Substitutions in an antibody Fv against a Brevibacillus gamma-glutamylcyclotransferase family protein

The target was a gamma-glutamylcyclotransferase family protein from Brevibacillus: METIKVFVYGTLRKGCSNHHVIERYIVESQPFQVTGRLYDVGFYPALVLDERETIRVQGELVTVHAEALKSIDFLEGYEGPESKFNLYERVLHPEGFYVYTWSQKKVDEKGLKQIISGDWVAYWKQKKEKIS

The starting Fv, numbered sequentially along each chain, was: VH: DVQLVESGGGLVQPGGSRKLSCSASGFTFSSHRMHWVRQAPEKGLEWVAYILAQLGYTYYADTVKGRFTISRDDPKNTLFLQMTSLRSEDTAMYYCVREKYSSEDELDYFWGQGTTLTVSS VL: DIVMTQATSSVPVTPGESVSISCRSSKSLEGFKPPDRLYWFLQRPGQSPQLLIYRITNRASGVPDRFSGSGSGTAFTLTISRLEAEDVGVYYCMQGVQPPHTFGAGTKLELK

Computed backbone of the complex, before any changes:
């Protein structure tokens, strides 16, 4: 069965609200990091990839059956490489995995707060504790 | 001017098949998400299906899964709904709907005038 | 599936008054990306539906400012101030956060 690799850094991570979208398709999963900047969109994060950054964004590199891609694309609001309606852009990282990203322009237009730690799960836990 | 013109309705017997068409003009059809929405006589609106622009992924209401197929022919600016195993509860006005969505400003759900399908013996 | 409930099926109205129409979702929309794909449509007698409000609060092009939307989570409201006779018809809310997309049953505004 054909598989693909996806880097997940937000709500798709193990123990997060959308993990169920990929759970039945997982072949293997491991802790992983990418170089870039992580931003707070509200209830979910956005990643801007940047090889020149020293900051590491925490996540998981997940090997899934290829049929999962449609479900992940739907969750991430990706409709194709030339769509003007994409919530996230799906890119193929040079290391051979898919990742869902925003552009720096989109982040700047929305004035989003950077998550300096690069770890959504830790950030979200602290954010929820402050709200409650 | 944006125009959506549905056709292919009419009278069909239960268990029959029918293919609805929607001819689009006045916009770049291939870049837009398209929907079918139906309305039974003197009833509310029911979303039926949609198809994404670029990737062409399709999504269906549970009431039509396995019986209806949404498709598009972008060179011909045409949206289709292939219907099979039709039931009396499929009797409705069927609307072709264009979704234009932006992350921040103008959004438009443009509706055609509809085509009526009647499933009756 | 997310059920959209419009508890009121019909509201008799008089031109000039203000009216509010409620819509509730069976699941909070805040868990979705984005969480604000909540829409209001108006269907006037004998016409196709038209978009009034998108993303909870934004008026569609050409929609008068007497129409406003509000809400979050599971509770949403369409408010019409200074109602005009042409505002009669059936108002539907719809969620677009997850397929199958679902409409409320509609709330009909009709002249007294």
């Amino acid at each position: 069965m054909e598989t693909i690799k996806v880097f997940v850094y937000g709500t798709l991570r193990k123990g997060c609200s959308n993990h169920h979208v990929i759970e039945r398709y997982i072949v293997e999963s491991q802790p992983f990091q990418v170089t870039g900047r992580l931003y707070d969109v509200g209830f979910y994060p956005a990643l801007v990839l940047d090889e020149r950054e020293t900051i590491r964004v925490q996540g998981e590199l997940v090997t899934v059956h290829a049929e999962a891609l449609k479900s992940i694309d739907f969750l991430e609001g990706y409709e194709g490489p030339e769509s003007k309606f994409n919530l996230y852009e799906r890119v193929l990282h040079p290391e051979g995995f898919y990742v869902y990203t925003w552009s720096q322009k989109k982040v700047d237009e929305k004035g989003l707060k950077q998550i300096i730690s690069g770890d959504w799960v830790a950030y979200w836990k602290q954010k929820k504790e402050k709200i409650s | 001017d944006v125009q959506l013109v549905e056709s292919g309705g009419g009278l069909v017997q239960p268990g029959g098949s029918r293919k609805l068409s929607c001819s689009a003009s006045g916009f770049t059809f291939s870049s837009h998400r398209m929907h079918w929405v139906r309305q039974a006589p003197e009833k509310g609106l029911e979303w039926v299906a949609y198809i994404l622009a670029q990737l062409g992924y399709t999504y269906y209401a549970d009431t039509v899964k396995g019986r209806f197929t949404i498709s598009r022919d972008d060179p011909k600016n045409t949206l289709f709904l292939q219907m099979t195993s039709l039931r009396s509860e499929d009797t409705a006005m069927y609307y072709c709907v264009r979704e234009k969505y932006s992350s921040e400003d103008e959004l438009d759900y443009f509706w055609g005038q509809g085509t009526t399908l009647t499933v009756s013996s | 599936d997310i059920v959209m409930t419009q508890a009121t099926s019909s509201v008799p109205v008089t031109p000039g008054e203000s009216v509010s129409i409620s819509c509730r979702s069976s699941k909070s929309l805040e868990g979705f990306k984005p969480p604000d794909r909540l829409y209001w449509f108006l269907q006037r007698p004998g016409q196709s539906p038209q978009l009034l409000i998108y993303r909870i609060t934004n008026r569609a092009s050409g929609v008068p400012d007497r129409f406003s939307g509000s809400g979050s989570g599971t509770a949403f409201t369409l408010t019409i101030s200074r109602l005009e006779a042409e505002d009669v018809g059936v108002y539907y809310c719809m969620q677009g956060v997850q397929p199958p997309h679902t409409f409320g049953a509609g709330t009909k505004l009709e002249l007294k």

All structures and outcomes here were predicted from models of the Fv with its target, and none was measured.

The first mutant, heavy-chain Ser31Phe + Ser103Asn + light-chain Pro35Glu, ranked about level with the starting design, which remained the parent. Neither Fv could be placed reliably on the target, so there were no contacts to interpret.

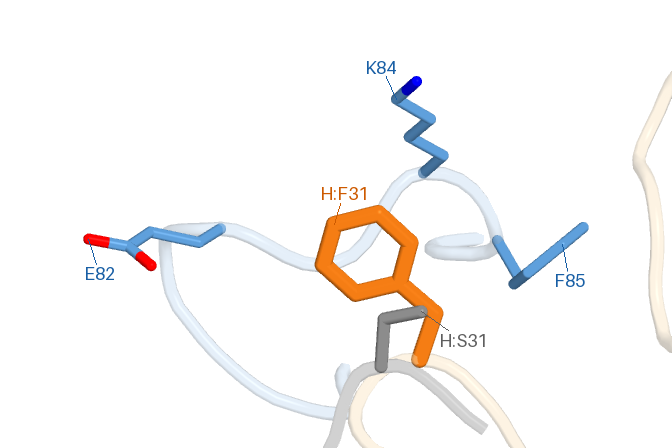
Heavy-chain Ser31Phe with target Glu82, Lys84 and Phe85; in close-ups the old side chain is gray, the new one orange and the target's residues blue. Here and below, any dashes link polar atoms that lie close in one sampled model; the description keeps to bonds found in a majority of the models.

Heavy-chain Leu52Arg + light-chain Glu30Lys + Lys33Tyr came out behind in the prediction and was dropped. The binding orientation was still uncertain, and the loss could not be assigned to any one of these changes in CDR-H2 and CDR-L1.

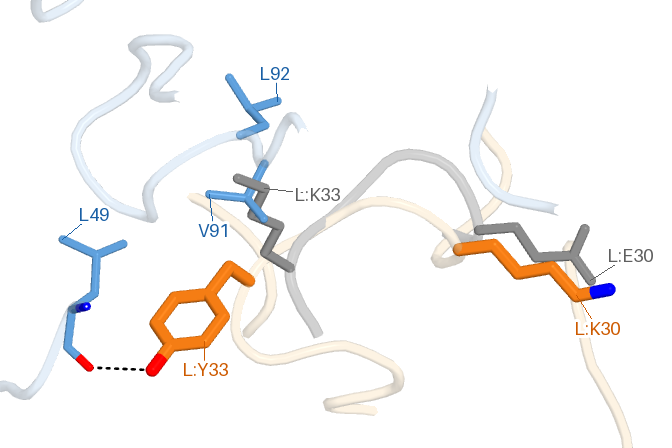
Light-chain Glu30Lys + Lys33Tyr with target Leu49, Val91 and Leu92, the parent overlaid on the mutant's pose.

Heavy-chain Gln54Ser was expected to enhance affinity, and this mutant became the parent. The model now settled on an orientation, with the new CDR-H2 serine lying against Gly80 in a target loop. Glycine has no side chain, so a partner meets the backbone directly, and a short serine may have allowed an approach that the longer glutamine hindered.

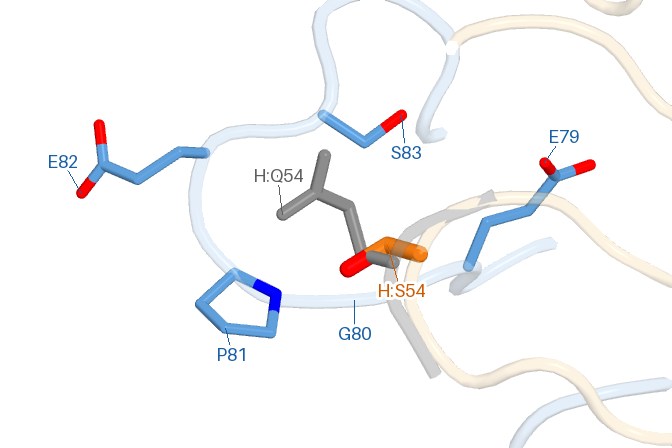
Heavy-chain Gln54Ser beside the target stretch from Glu79 to Ser83.

Light-chain Pro99Glu ranked far worse and was not kept. In the parent, this CDR-L3 proline rested on Phe74 of a target helix, whereas the mutant had no dependable placement. Trading a rigid, nonpolar ring for a flexible, charged side chain may have unsettled the loop in this particular parent.

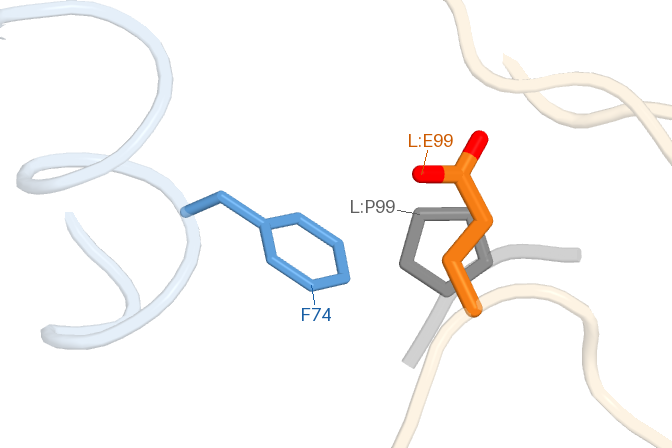
Light-chain Pro99Glu with target Phe74.

For heavy-chain Ser54Phe + Tyr57Leu, the predicted effect was strongly negative, and the parent stood. The serine had touched target Gly80, while the tyrosine had lain against target Lys70 and Asp73 and hydrogen-bonded to the aspartate. With both replaced, the complex was no longer well defined. Phenylalanine may have crowded the target loop, and a leucine side chain cannot hydrogen-bond, but this mutant did not separate those explanations.

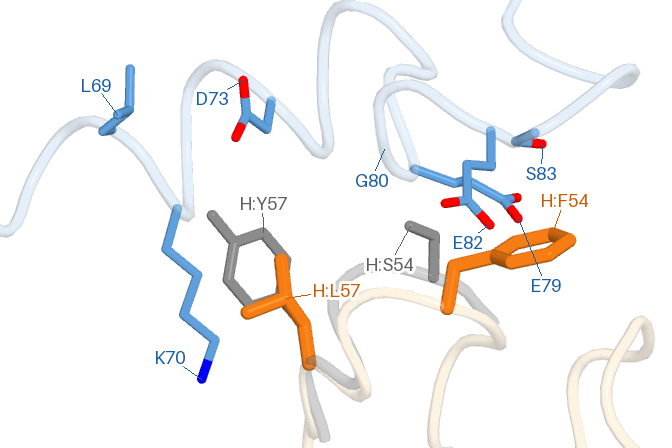
Heavy-chain Ser54Phe + Tyr57Leu with target residues including Lys70, Asp73 and Gly80.

Heavy-chain Arg33Asn + light-chain Pro34Leu came out ahead in the prediction, and both substitutions were carried forward. In CDR-H1, the arginine's salt bridge to target Glu79 became a hydrogen bond from asparagine. In CDR-L1, the proline had only grazed target Tyr44 and Leu87, whereas the leucine made a fuller hydrophobic contact with Leu87. Its neighbor, light-chain Lys33, gained a backbone hydrogen bond to target Tyr44 and contact with Tyr88, perhaps because removing the proline freed the loop.

There were apparent costs as well. Heavy-chain Glu99 came near the like-charged target Glu79, heavy-chain Leu55 lost a backbone hydrogen bond to that residue, and light-chain Glu30 and Gly31 let go of target Phe43 and Asn18, respectively. The net gain could not be credited to either substitution alone.

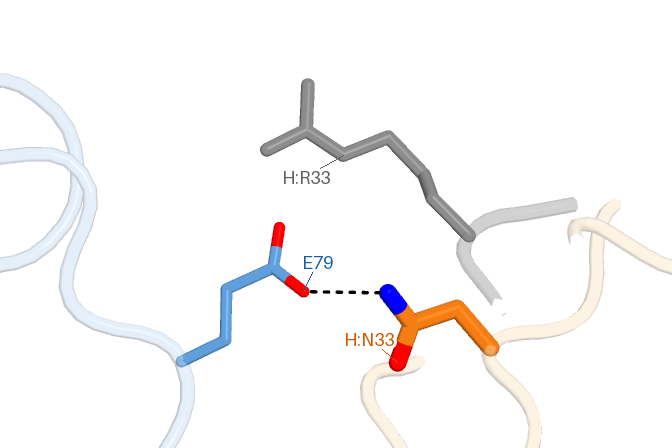
Heavy-chain Arg33Asn with target Glu79.

Heavy-chain Leu52Asn + Leu55Trp + light-chain Pro99Ile was far inferior by the score and was discarded. Heavy-chain Leu52 had leaned on target Glu79, heavy-chain Leu55 had covered Tyr78 through Gly80, and the light-chain proline had met Phe74. The mutant could not be positioned with confidence. A polar asparagine and a bulky tryptophan plausibly fitted the target loop less well than the leucines, though the CDR-L3 change may also have contributed.

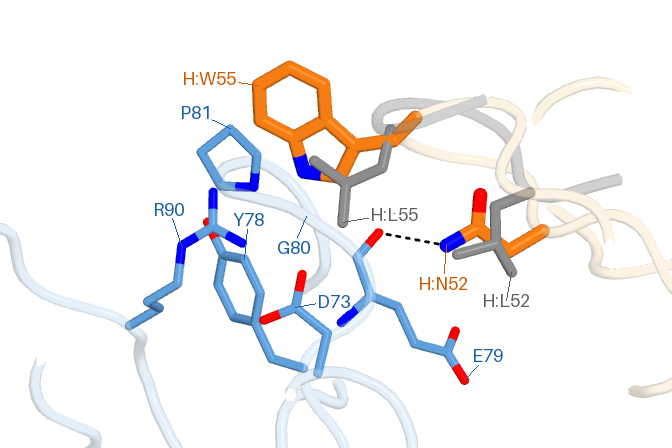
Heavy-chain Leu52Asn + Leu55Trp with target residues including Tyr78, Glu79 and Gly80.

Light-chain Pro99Glu + Pro100Thr ranked better and became the parent. The glutamate lay against target Phe74 as the proline had, and light-chain position 100 made no lasting contact before or after, so the contacts did not explain the gain. Light-chain Pro99Glu alone had ranked far worse in an earlier parent. Replacing the adjacent proline may have let CDR-L3 accommodate it, or the substitutions adopted in between may have steadied the complex. Either way, the same substitution fared differently in different company.

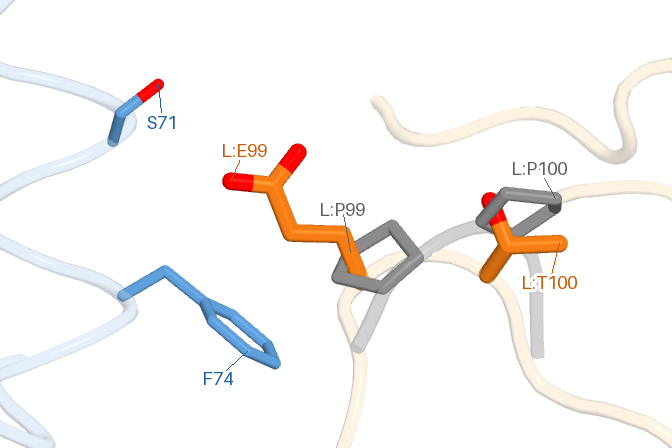
Light-chain Pro99Glu + Pro100Thr with target Ser71 and Phe74.

Heavy-chain Ser103Ile + light-chain Lys33Val was expected to reduce affinity and was set aside. The lysine had reached among target Tyr44, Leu75, Glu76, Leu87 and Tyr88, forming a salt bridge with Glu76. Valine kept the backbone hydrogen bond to Tyr44 but touched only Tyr44 and Leu75. In CDR-H3, the serine's faint contact with target Phe85 disappeared, and heavy-chain Asp105 met that ring instead. Losing the lysine was the likelier cause, since its long hydrocarbon stem and positive tip suited a site that was both aromatic and acidic.

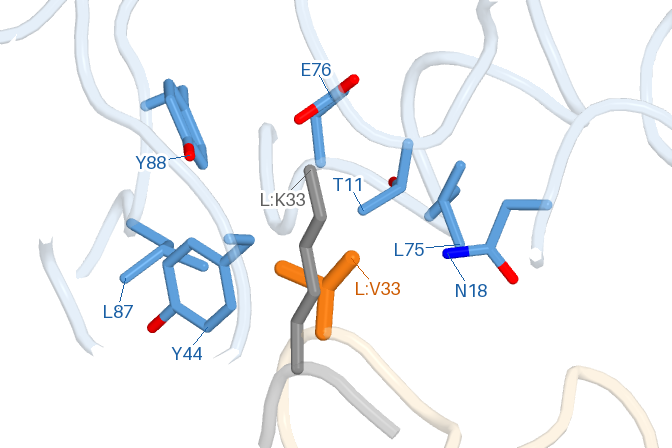
Light-chain Lys33Val with target residues including Tyr44, Leu75, Glu76 and Tyr88.

Heavy-chain Asn33Asp ranked worse, so the asparagine stayed. The hydrogen bond to target Glu79 vanished. Aspartate has nearly the shape of asparagine, but it lacks the amide donor and probably repelled the glutamate. New contacts from heavy-chain Asp105 to target Phe85 and from light-chain Glu99 to target Ser71 did not make up the difference.

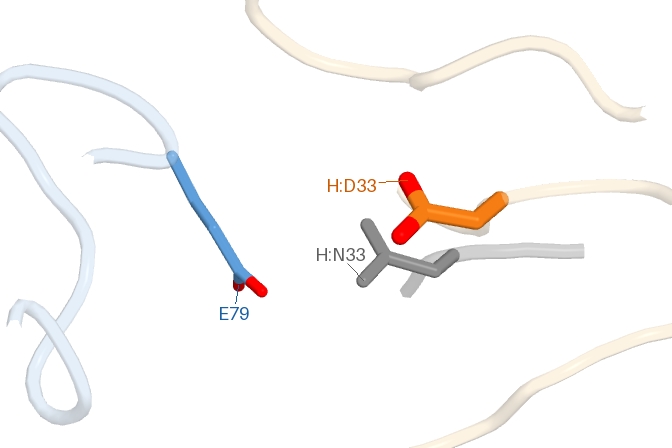
Heavy-chain Asn33Asp with target Glu79.

The predicted effect of heavy-chain Glu106Gln was roughly neutral, and the parent was retained. Neither side chain engaged the target consistently from this CDR-H3 position, which may be why its charge mattered little. Light-chain Glu99 again picked up a hydrogen bond to target Ser71, without evident benefit.

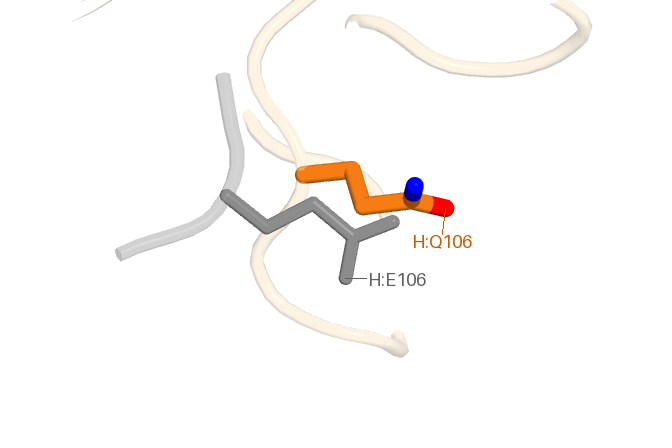
Heavy-chain Glu106Gln, with no target residue near enough to draw.

Heavy-chain Tyr57Leu, now on its own, came out far behind in the prediction and was rejected. Leucine only brushed target Lys70 and Asp73, and the hydrogen bond to Asp73 was gone. The Fv also shifted, parting heavy-chain Leu55 from target Tyr78 and breaking the backbone hydrogen bond from light-chain Lys33 to target Tyr44. The tyrosine therefore appeared to anchor the Fv on the helix, with its ring supplying surface and its hydroxyl suited to the carboxylate.

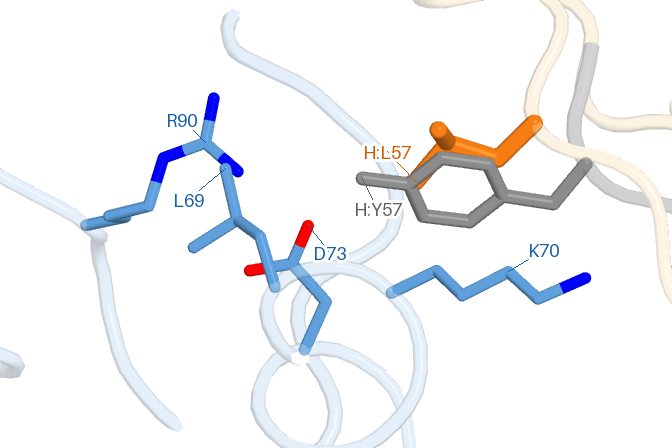
Heavy-chain Tyr57Leu with target Leu69, Lys70, Asp73 and Arg90.

Heavy-chain Tyr59Leu + light-chain Glu99Ile was expected to reduce affinity sharply and was not adopted. The tyrosine had spanned target Lys70 and Phe74, but leucine reached only Phe74. The isoleucine kept the glutamate's contact with Phe74, and heavy-chain Tyr50, Leu52 and Tyr57 also closed around that ring. More hydrophobic contact there was evidently not enough. The lost reach to Lys70 may have mattered, but so may the isoleucine, which had also appeared in an earlier mutant that ranked far worse.

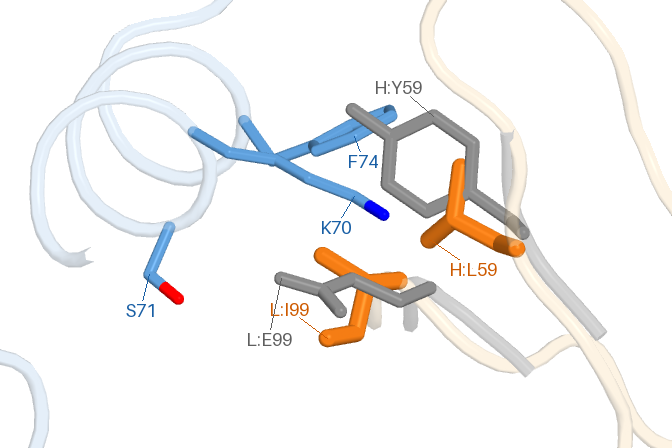
Heavy-chain Tyr59Leu + light-chain Glu99Ile with target Lys70, Ser71 and Phe74.

Heavy-chain Ser54Asp + Leu55Ile was about equal by the score, leaving the parent unchanged. The serine by now only skimmed target Glu79, Gly80 and Pro81, whereas aspartate sat against Gly80 and Glu82 and hydrogen-bonded to the Glu82 backbone. Isoleucine preserved the leucine's contacts with Tyr78 through Gly80. The cost of bringing a carboxylate to an acidic loop may have offset the added bond.

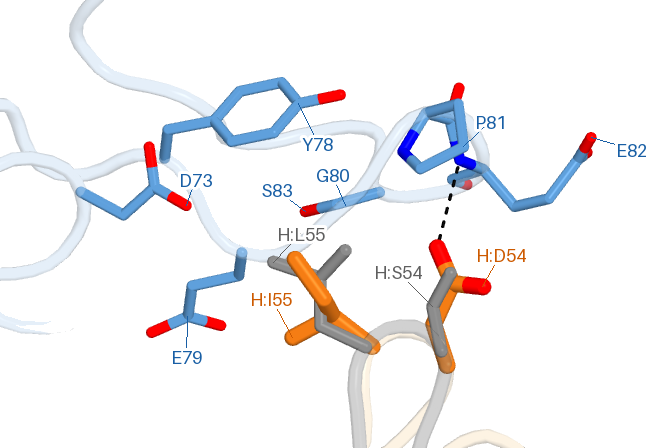
Heavy-chain Ser54Asp + Leu55Ile with target Asp73 and the stretch from Tyr78 to Ser83.

For light-chain Gly31Glu + Pro35Ser + Thr57Ser, the predicted effect was positive, and all three passed into the parent. None of these positions touched the target steadily, before or after. Nearby, light-chain Leu34 gained contact with target Gly77, while light-chain Lys33 lost its backbone hydrogen bond to target Tyr44. Glycine and proline strongly influence backbone shape, so an adjustment of CDR-L1 was plausible, but the contacts gave no clear explanation.

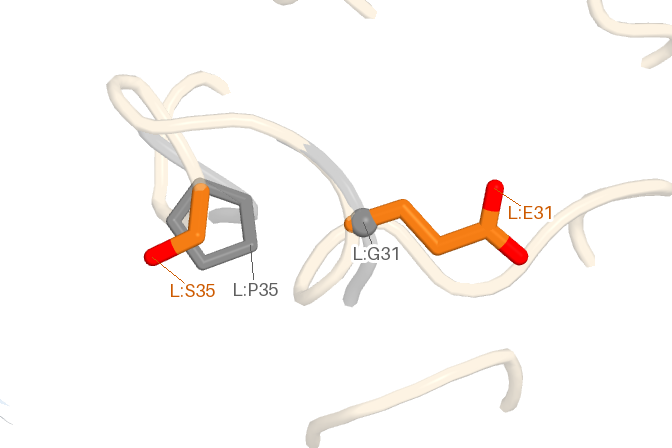
Light-chain Gly31Glu + Pro35Ser, with no target residue within drawing range.

Heavy-chain Ser103Asp ranked about the same and was not taken up. The serine's glancing contact with target Phe85 was lost, while heavy-chain Asp105 gained contact with Phe85 and a salt bridge to target Lys84. Exposed salt bridges compete with water and often add little, which may have been the case here.

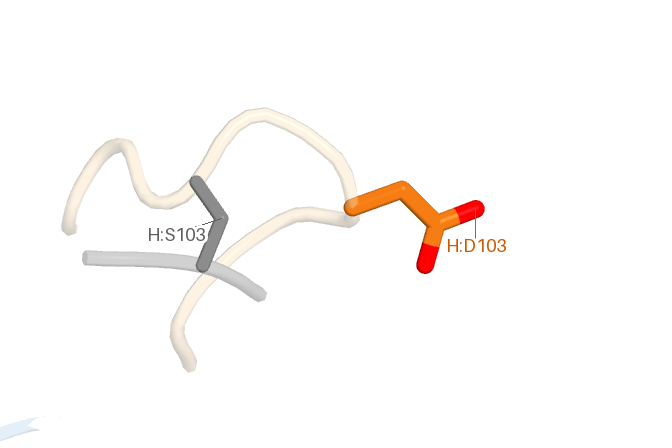
Heavy-chain Ser103Asp, with the parent overlaid on the mutant's pose and no target residue close enough to show.

Heavy-chain Asn33Asp + Leu52Ala was far inferior by the score and was dropped. The asparagine had hydrogen-bonded to target Glu79 and the leucine had rested against it, but neither replacement held on to the target, and the Fv moved. Heavy-chain Glu99 was no longer near that like charge, yet this did not rescue the mutant. The loss was larger than with Asn33Asp alone, suggesting a contribution from the leucine, although the parents differed.

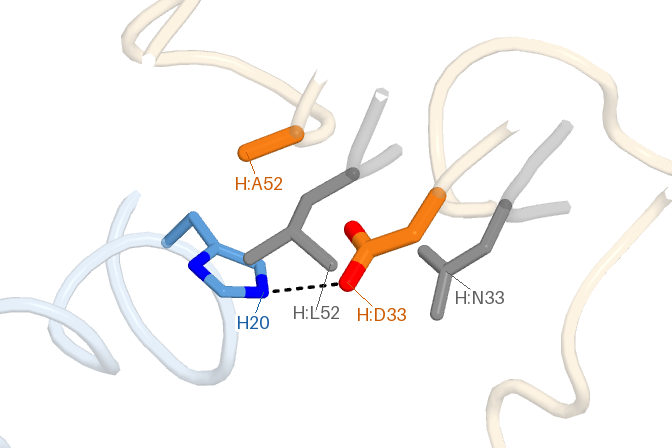
Heavy-chain Asn33Asp + Leu52Ala with target His20, the parent overlaid on the mutant's pose.

The best design overall carried heavy-chain Arg33Asn + Gln54Ser and light-chain Gly31Glu + Pro34Leu + Pro35Ser + Thr57Ser + Pro99Glu + Pro100Thr. It ranked far better than the start, and its interface was predicted with moderate confidence. Its sequence was: VH: DVQLVESGGGLVQPGGSRKLSCSASGFTFSSHNMHWVRQAPEKGLEWVAYILASLGYTYYADTVKGRFTISRDDPKNTLFLQMTSLRSEDTAMYYCVREKYSSEDELDYFWGQGTTLTVSS VL: DIVMTQATSSVPVTPGESVSISCRSSKSLEEFKLSDRLYWFLQRPGQSPQLLIYRISNRASGVPDRFSGSGSGTAFTLTISRLEAEDVGVYYCMQGVQETHTFGAGTKLELK

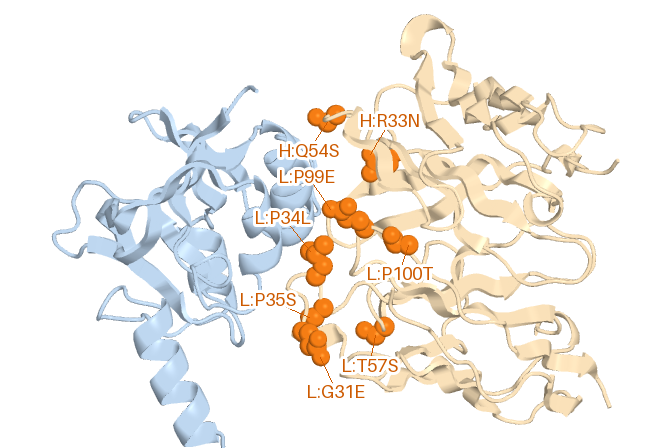
The whole final complex, with the target pale blue, the binder pale orange and the side chains that differ from the start as orange spheres.

The predictions favored a binder that held both the target helix bearing Lys70, Asp73 and Phe74 and the loop that followed it. On the helix, they favored tyrosine at heavy-chain 57 and, less certainly, at heavy-chain 59, accompanied by a backbone hydrogen bond from heavy-chain Thr58 to Lys70 and by light-chain Glu99 against Phe74. Along target Tyr78 to Gly80, they favored a neutral hydrogen-bond donor at heavy-chain 33, medium-sized aliphatic side chains at heavy-chain 52 and 55, and a small residue at heavy-chain 54. A long, positive side chain at light-chain 33 suited target Tyr44, Glu76 and Tyr88, and leucine at light-chain 34 suited Gly77 and Leu87. Heavy-chain Tyr101 and Leu107 covered target Phe85 but were never varied.

The clearest things to avoid, by these predictions, were leucine in place of heavy-chain Tyr57 and an acid at heavy-chain 33, facing target Glu79. Combined mutants also argued against large aromatics at heavy-chain 54 and 55, against replacing heavy-chain Leu52, heavy-chain Tyr59 or light-chain Lys33, and against isoleucine at light-chain 99.